The target is the ferredoxin subunit of a 3-phenylpropionate/trans-cinnamate dioxygenase from Hyphomicrobiales. The site is a largely acidic surface of strands, loops and a short helical stretch, with a few exposed hydrophobic side chains.

Target sequence: MTVQGEWVAACKTAALKPEEALRLDHRGRTFVVICSPEGEYFAIDGHCSHEKVHLADGIVDGDIIECPKHFGTFDYRTGESRALPACVDLRAYEVKLDGDTVFVKI

The starting design, an 87-residue helical minibinder: GSSYRLRRLRKALLSYLARRIYRFLDRIGQRDNERLFEARRDAARRFVESLSDRELEFIVRRIVRQGPRNREDRRVHRIMRRLLREQ

Predicted complex (target, then binder):
């Protein structure tokens, strides 16, 4: 039996503008939702690979988000760790818009 | 809008301060002390949140004028400089 993902309401589009990031907590897990410079929405694991520092507090620059503590960078479209210090890749989650609400499949 | 730009400036300032906290803790042999880092970062967050828009811009302008002291600060300085120019 495969556990099916759940669509969770993360925010309104008005609450998350380009190059911003927002924390989403759901059932004891945490995520970061990012709006790209182009206005597209993405979601990845909320904590930086090594620590409980939350990426919602990080800086979005182009296609990456920068960890506010170690300054490691992740491609927020895929979760891939990009620059030093070396980090473990993060999981990326499916996102959809329904009306003016951003949903994340967890 | 202006509130969007200022919200991004506050986040950039907090990121800058968090870097200073991390470097200080690293310098004193406490870089693995997550509780201390988070406590100091929470204080920085409250400080940044307490700033008026004018105070925020004044502080960020001073940081930008000084320039990055380290390579790792270049991104946040570039972003701050851009946001100060946008209106």
């Amino acid at each position: 039996m495969t556990v099916q993902g759940e669509w969770v309401a993360a925010c309104k589009t008005a609450a998350l503008k380009p190059e911003e990031a927002l924390r989403l907590d759901h059932r004891g897990r945490t995520f970061v939702v990012i709006c790209s410079p182009e206005g597209e929405y993405f979601a990845i694991d909320g904590h930086c690979s090594h620590e409980k520092v939350h990426l919602a507090d990080g800086i979005v620059d182009g296609d990456i988000i920068e960890c506010p503590k170690h300054f490691g960078t992740f491609d927020y479209r895929t979760g891939e760790s990009r620059a030093l210090p070396a980090c473990v890749d993060l999981r990326a989650y499916e996102v959809k818009l329904d009306g003016d609400t951003v949903f994340v499949k967890i | 809008g202006s509130s969007y730009r200022l919200r991004r400036l506050r986040k950039a300032l907090l990121s800058y301060l968090a870097r200073r906290i991390y470097r200080f803790l690293d310098r004193i042999g406490q870089r693995d002390n997550e509780r201390l880092f988070e406590a100091r970062r929470d204080a920085a967050r409250r400080f940044v949140e307490s700033l008026s828009d004018r105070e925020l811009e004044f502080i960020v302008r001073r940081i930008v004028r000084q320039g990055p002291r380290n390579r790792e600060d270049r991104r946040v300085h570039r972003i701050m400089r851009r946001l100060l120019r946008e209106q």

Binder helix 1 runs from target Lys17 and Pro18, past Ile59, to Phe71. Helix 2 faces target Asp57 and Lys69, while helix 4 offers arginines to target Glu19, Asp61 and Glu66. All structures and effects on binding here come from computation, not experiment. Each design makes swaps in the baseline, the best binder so far.

## Design 1

Ser15 to Ala with Arg65 to Ala is computed to be neutral, so the starting design remains the baseline. Alanine rests against target Ile59 as serine does, suggesting that the hydroxyl adds little. Binder position 65, on helix 3, has no lasting contact either way.

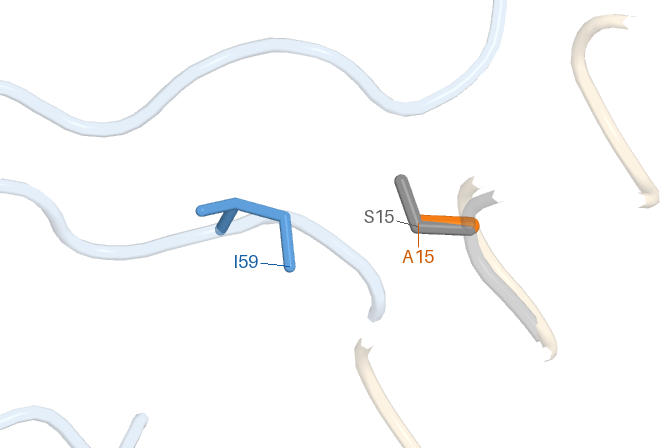
Ser15 to Ala beside target Ile59, with the old side chain gray, the new one orange and the target blue. Here and below, any dashes link polar atoms that lie close in one sampled model; the discussion ignores those that don't recur across predictions.

## Design 2

Arg41 to Lys, Arg75 to Tyr and Ile79 to Arg are together computed to be strongly unfavorable. In the baseline, Arg41 pairs with target Asp57, Arg75 bridges target Asp61 and Glu66, and Ile79 lies against target Ile59 and Asp61. The variant cannot be placed reliably, so lost charge pairing and hydrophobic contact are only plausible causes.

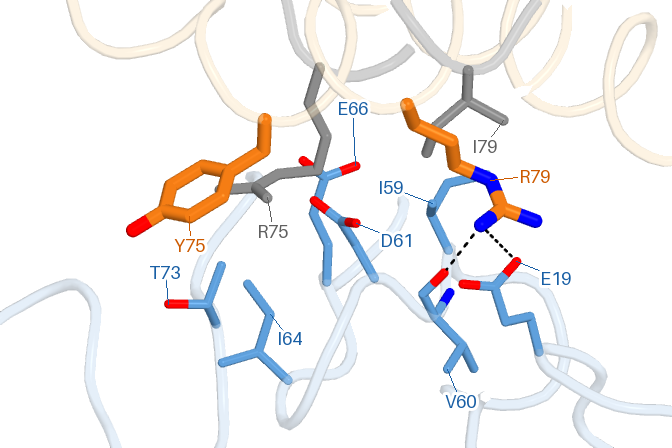
Arg75 to Tyr and Ile79 to Arg, near target Ile59, Asp61 and Glu66.

## Design 3

Swapping Arg7 to His, Glu38 to Trp and Arg78 to Lys is computed to be highly unfavorable, with no dependable binding mode. Histidine, short and mostly neutral, would struggle to replace Arg7's salt bridge to target Glu20. The tryptophan also adds bulk where Glu38 only grazes target Lys52 and Val53, and lysine shortens the reach to target Asp61.

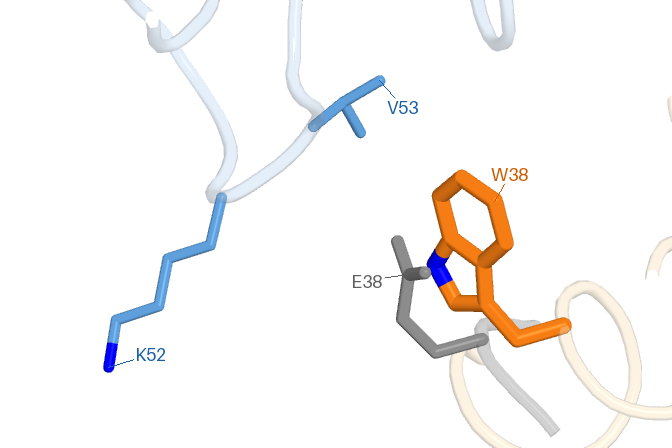
Glu38 to Trp, beside target Lys52 and Val53.

## Design 4

For Ser15 to Phe, Glu34 to Arg and Arg75 to Tyr, the computed effect is strongly unfavorable. The complex is too uncertain to read. Tyrosine cannot replace Arg75's charge at target Asp61 and Glu66, and phenylalanine may crowd target Ile59, whereas the original Glu34 only brushes target Glu51.

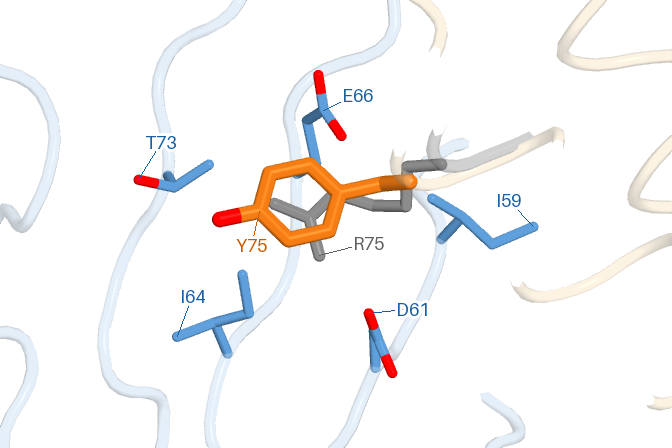
Arg75 to Tyr, near target Asp61, Ile64 and Glu66.

## Design 5

Glu34 to Asp, Phe37 to Trp and Ala39 to Glu are computed to be favorable, and all three enter the baseline. Binder Asp34 gains a salt bridge to target Lys69, despite sitting near the like charge of target Glu51. Trp37 keeps the contacts with target Val53 and Lys69 using a broader ring, while Glu39 makes no regular contact. The new bridge is an appealing explanation, but no swap is isolated.

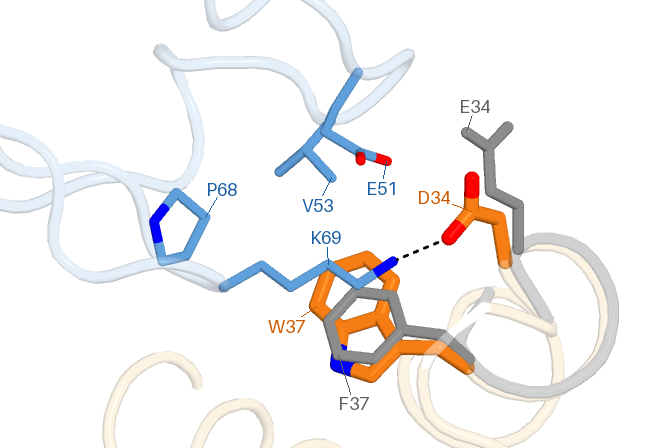
Phe37 to Trp and Glu34 to Asp, with target Glu51, Val53 and Lys69.

## Design 6

The combination of Tyr22 to Arg, Phe24 to Ala and Trp37 to Phe is computed to be very unfavorable. Arg22 trades packing against target Lys69 and His70 for a hydrogen bond to the Lys69 backbone and contact with target Phe71. Phe37 loses target Val53, and among other shifts, binder Arg41 loses its bridge to target Asp57. Phe24 has no stable target contact, so its removal might act through the binder's own fold.

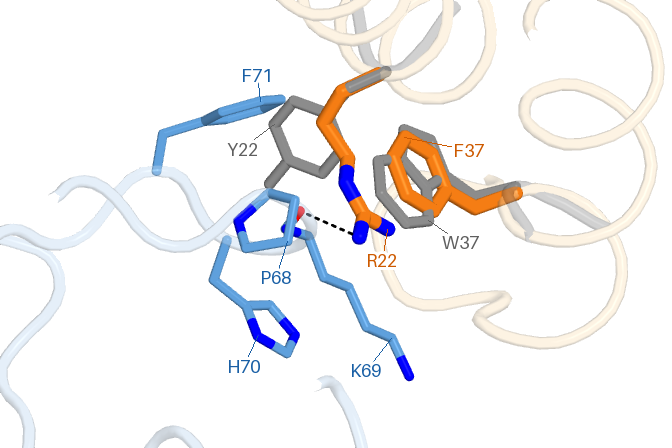
Tyr22 to Arg and Trp37 to Phe near target Lys69, His70 and Phe71, with the old binder superposed on the new pose.

## Design 7

Tyr22 to Arg, this time with Gln66 to Glu and Leu83 to Val, is computed to be favorable, giving a new baseline. Arg22 hydrogen-bonds to the backbone of target Lys69 and lies against that residue and Phe71, which may offset the nearby positive charge. Binder positions 66 and 83 do not engage the target, though they could contribute indirectly. Arg22 alone is therefore unlikely to explain design 6.

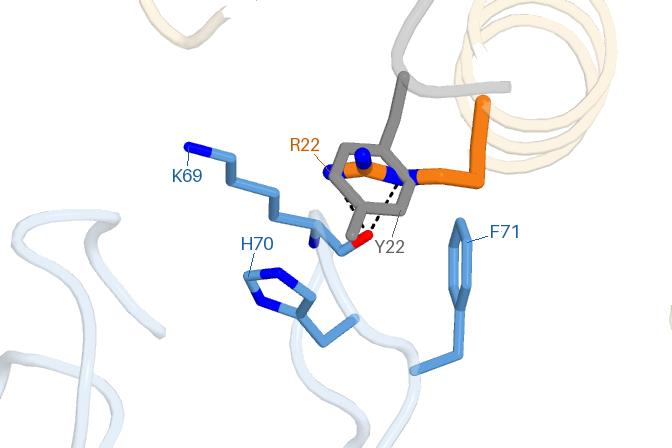
Tyr22 to Arg, beside target Lys69, His70 and Phe71.

## Design 8

Arg19 to Phe, Arg75 to Lys and Arg78 to Asn give a sharply unfavorable computed result, without a trustworthy placement. These arginines serve target Asp61 and Glu66 in the baseline, with Arg19 also touching target Phe71. Removing two charges and shortening the third side chain probably leaves this acidic patch poorly matched.

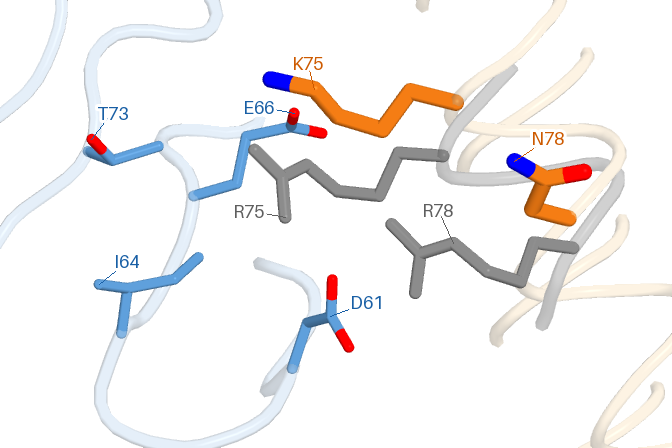
Arg75 to Lys and Arg78 to Asn near target Asp61 and Glu66, with the variant superposed on the earlier pose.

## Design 9

Ser15 to Ala plus Trp37 to Phe makes little computed difference, and the baseline stays. Ala15 retains target Ile59. Phe37 loses target Val53, while binder Asp34 and Glu38 gain contacts with target Lys69, perhaps in compensation. Since phenylalanine is tolerated here, suspicion for design 6 shifts toward Phe24 to Ala.

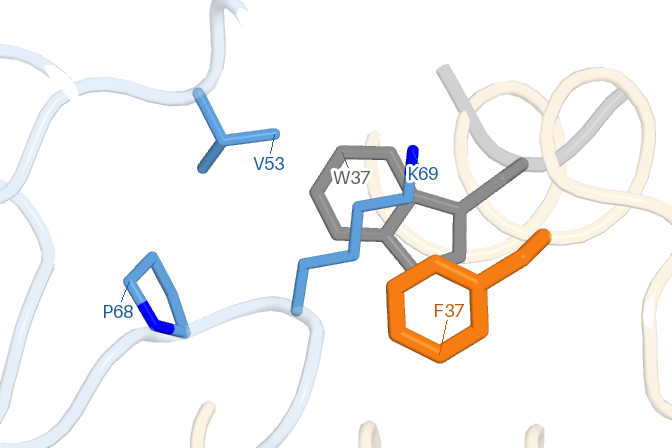
Trp37 to Phe, with target Val53, Pro68 and Lys69.

## Design 10

Arg78 to His and Arg82 to Tyr are computed to be strongly unfavorable. Their salt bridges, to target Asp61 and Glu19 respectively, disappear, and neither replacement finds a lasting partner. Binder Ile79 gains contact with target Ile59, but that apparently cannot make up for the long, charged side chains.

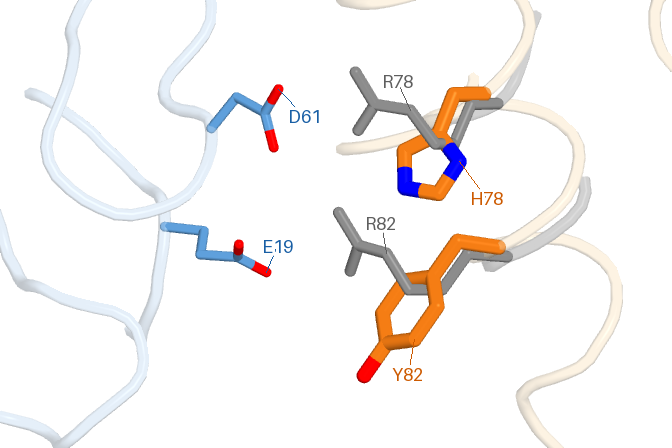
Arg82 to Tyr and Arg78 to His, with target Glu19 and Asp61.

## Design 11

With Tyr4 to Trp, Lys11 to Glu and Arg82 to Tyr, the design is computed to be highly unfavorable, and its docking is unresolved. Baseline Lys11 donates hydrogen bonds to the backbone of target Ala56 and Gly58. Glutamate cannot do that and would bring negative charge beside target Asp57. Losing Arg82's bridge and enlarging the ring at position 4 may add to the cost.

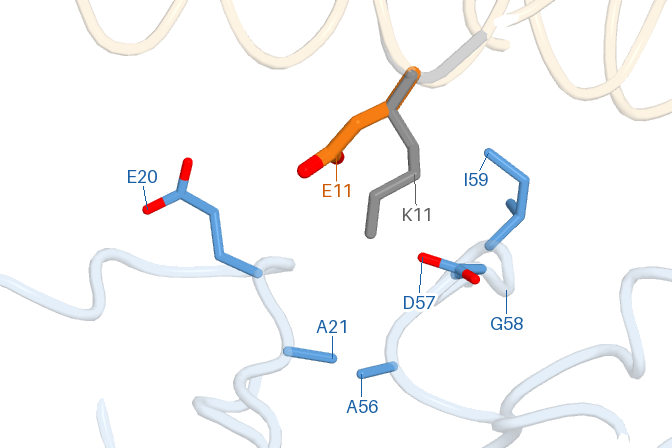
Lys11 to Glu near target Ala56, Asp57 and Gly58, with the variant superposed on the earlier pose.

## Design 12

Lys11 to Gly with Arg45 to Ile is also computed to be very unfavorable, yielding no reliable complex. Glycine removes the side chain that reaches the target backbone and may loosen helix 1. Isoleucine cannot preserve Arg45's salt bridge to target Asp57, so either swap could be responsible.

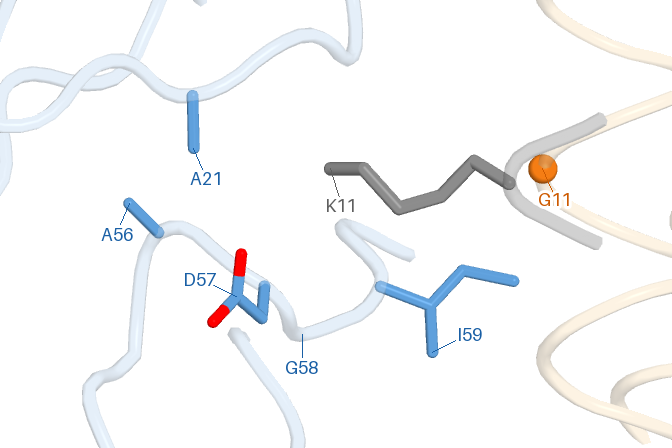
Lys11 to Gly, beside target Ala56, Asp57, Gly58 and Ile59.

## Design 13

The computed effect of Tyr4 to Ile, Arg41 to Tyr and Arg78 to Trp is strongly unfavorable. Tyr4 lies across target Lys17, Pro18 and Glu20 and hydrogen-bonds to the Pro18 backbone; isoleucine keeps only Lys17. Tyr41 touches target Pro68 but reduces the salt bridge with target Asp57 to a hydrogen bond. Trp78 lets go of target Asp61, and binder Arg22 loses its backbone bond, so the cost is probably shared.

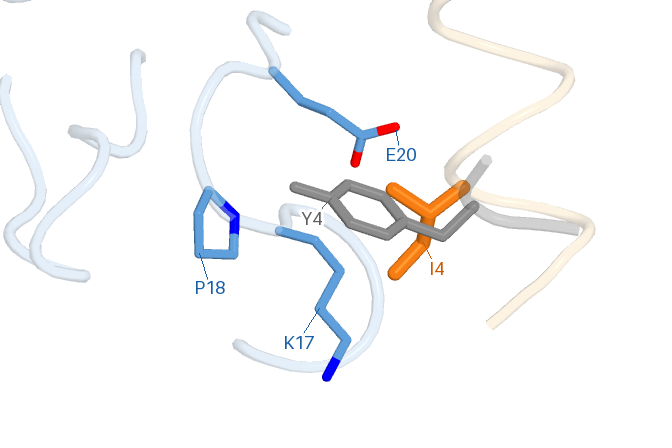
Tyr4 to Ile, with target Lys17, Pro18 and Glu20.

## Design 14

Lys11 to Arg and Arg78 to Lys are computed to be unfavorable, although both preserve charge. Lys78 still pairs with target Asp61. Arg11 gives up the backbone bonds to target Ala56 and Gly58 and engages target Asp57 instead, through both backbone and side chain. Lysine's compact ammonium group may fit this spot better than a flat guanidinium, though the other swap could matter too.

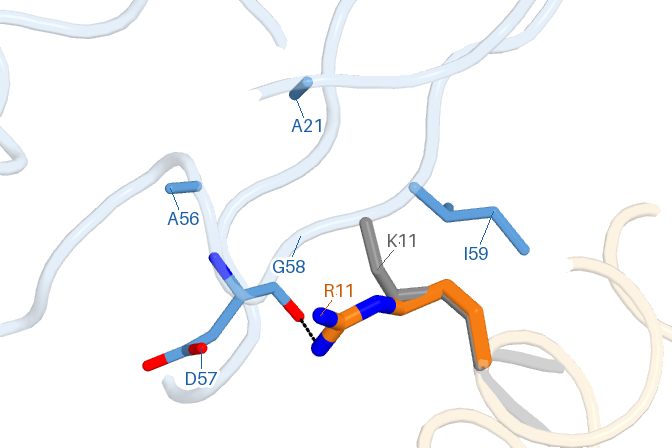
Lys11 to Arg, near target Ala56, Asp57 and Gly58.

## Design 15

Pairing Tyr4 to Lys with Asp34 to Glu is computed to be heavily unfavorable, and no clear binding geometry emerges. Lysine lacks the ring that covers target Pro18 and its neighbors, while the longer acid might sit differently between target Glu51 and Lys69.

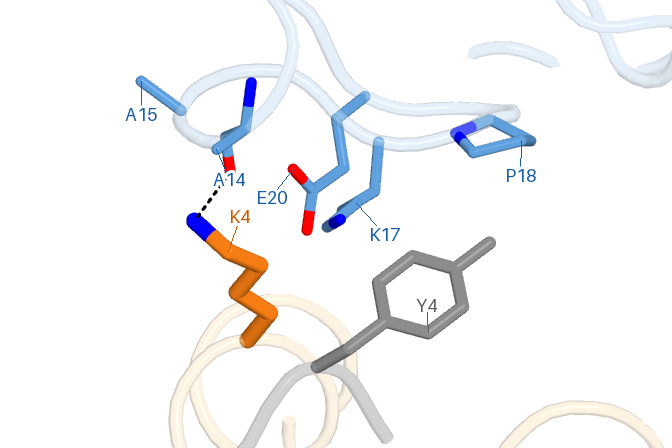
Tyr4 to Lys, near target Lys17, Pro18 and Glu20.

## Design 16

Tyr4 to Gln, Lys11 to Tyr and Trp37 to Glu are computed to be strongly unfavorable. With the variant's position uncertain, the baseline offers the only clues: the swaps remove aromatic contacts at target Pro18 and Val53, and put a bulky ring where lysine reaches the target backbone.

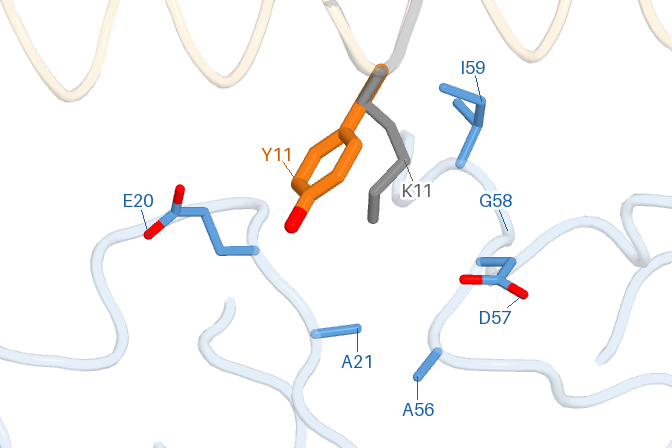
Lys11 to Tyr near target Ala56, Asp57 and Gly58, with the variant superposed on the earlier pose.

## Design 17

Tyr4 to Phe with Asp34 to Glu has a large, unfavorable computed effect. Phe4 still touches target Lys17 and Glu20 but loses both the hydrogen bond and the packing at Pro18. Glu34 keeps the same charged neighbors as aspartate, and binder Arg22 gains a hydrogen bond to target His70. This points toward the tyrosine hydroxyl, without clearing Glu34.

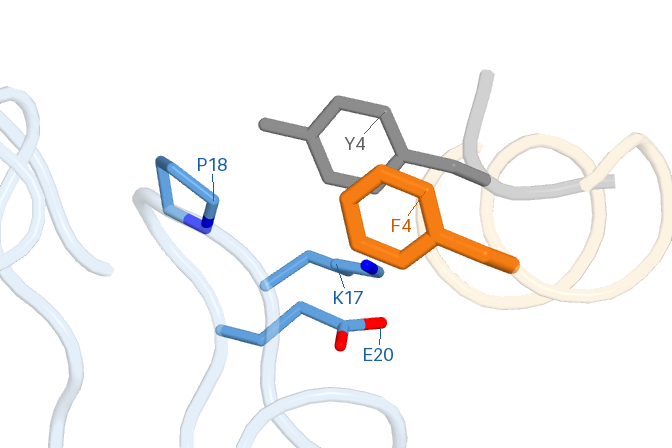
Tyr4 to Phe, beside target Lys17, Pro18 and Glu20.

## Design 18

Together, Tyr4 to Arg, Arg22 to Tyr and Trp37 to Phe are computed to be very unfavorable. Arg4 keeps the hydrogen bond to target Pro18 and adds a salt bridge to target Glu20, yet no longer packs against either. Tyr22 loses the backbone bond to target Lys69, and Phe37 loses target Val53. The added charge pair seems insufficient to cover these losses.

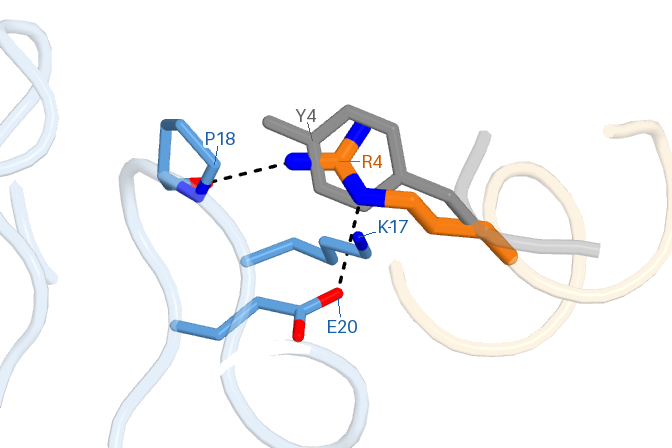
Tyr4 to Arg, with target Lys17, Pro18 and Glu20.

## Design 19

Glu38 to Asp and Arg65 to Ala are computed to be favorable, and both are kept. Neither position holds a persistent target contact before or after, so the contacts do not explain the gain.

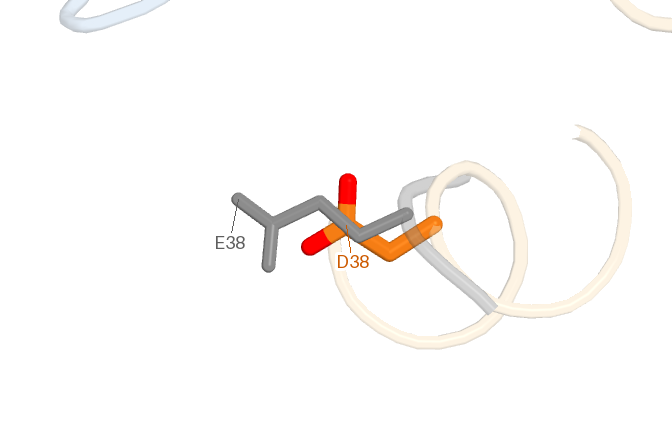
Glu38 to Asp, with no target residue near enough to draw.

## What the target wants

Design 19 is the best overall, carrying the swaps of designs 5, 7 and 19. It is predicted to bind far better than the start, with a confidently modelled interface.

Final sequence: GSSYRLRRLRKALLSYLARRIRRFLDRIGQRDNDRLWDERRDAARRFVESLSDRELEFIVRRIVAEGPRNREDRRVHRIMRRVLREQ

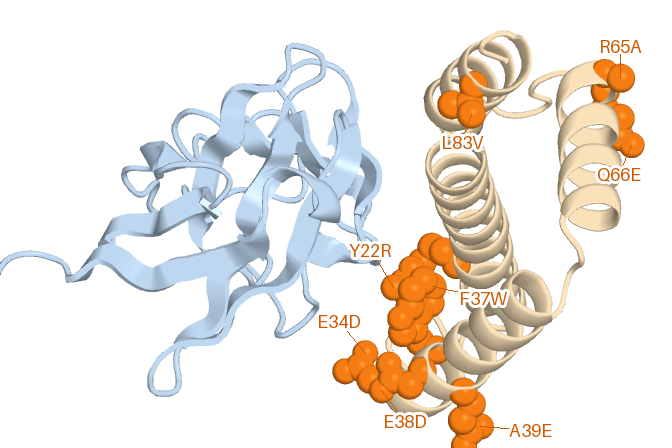
The final complex, with the target pale blue, the binder pale orange and side chains that differ from the start as orange spheres.

The predictions favor a binder that meets the target's acids with long, positive side chains. Binder Arg7 pairs with target Glu20, Arg8 and Arg82 with target Glu19, and Arg45 with target Asp57, while Arg19, Arg75 and Arg78 cover target Asp61 and Glu66.

They also favor side chains that both pack and hydrogen-bond to the target backbone: tyrosine at binder position 4 for target Pro18, lysine at 11 for target Ala56 and Gly58, and arginine at 22 for target Lys69, resting on Phe71. Target Lys69 is further met by aspartate at binder position 34 and an aromatic ring at 37, where tryptophan is retained and phenylalanine can be tolerated. A small residue at 15, serine or alanine, suits target Ile59.

The predictions argue against stripping charge from helix 4 or replacing binder Tyr4 or Lys11, even with close relatives. Residues away from the interface, such as binder Phe24, also deserve care. Because every design combines swaps, these preferences for individual positions remain inferences.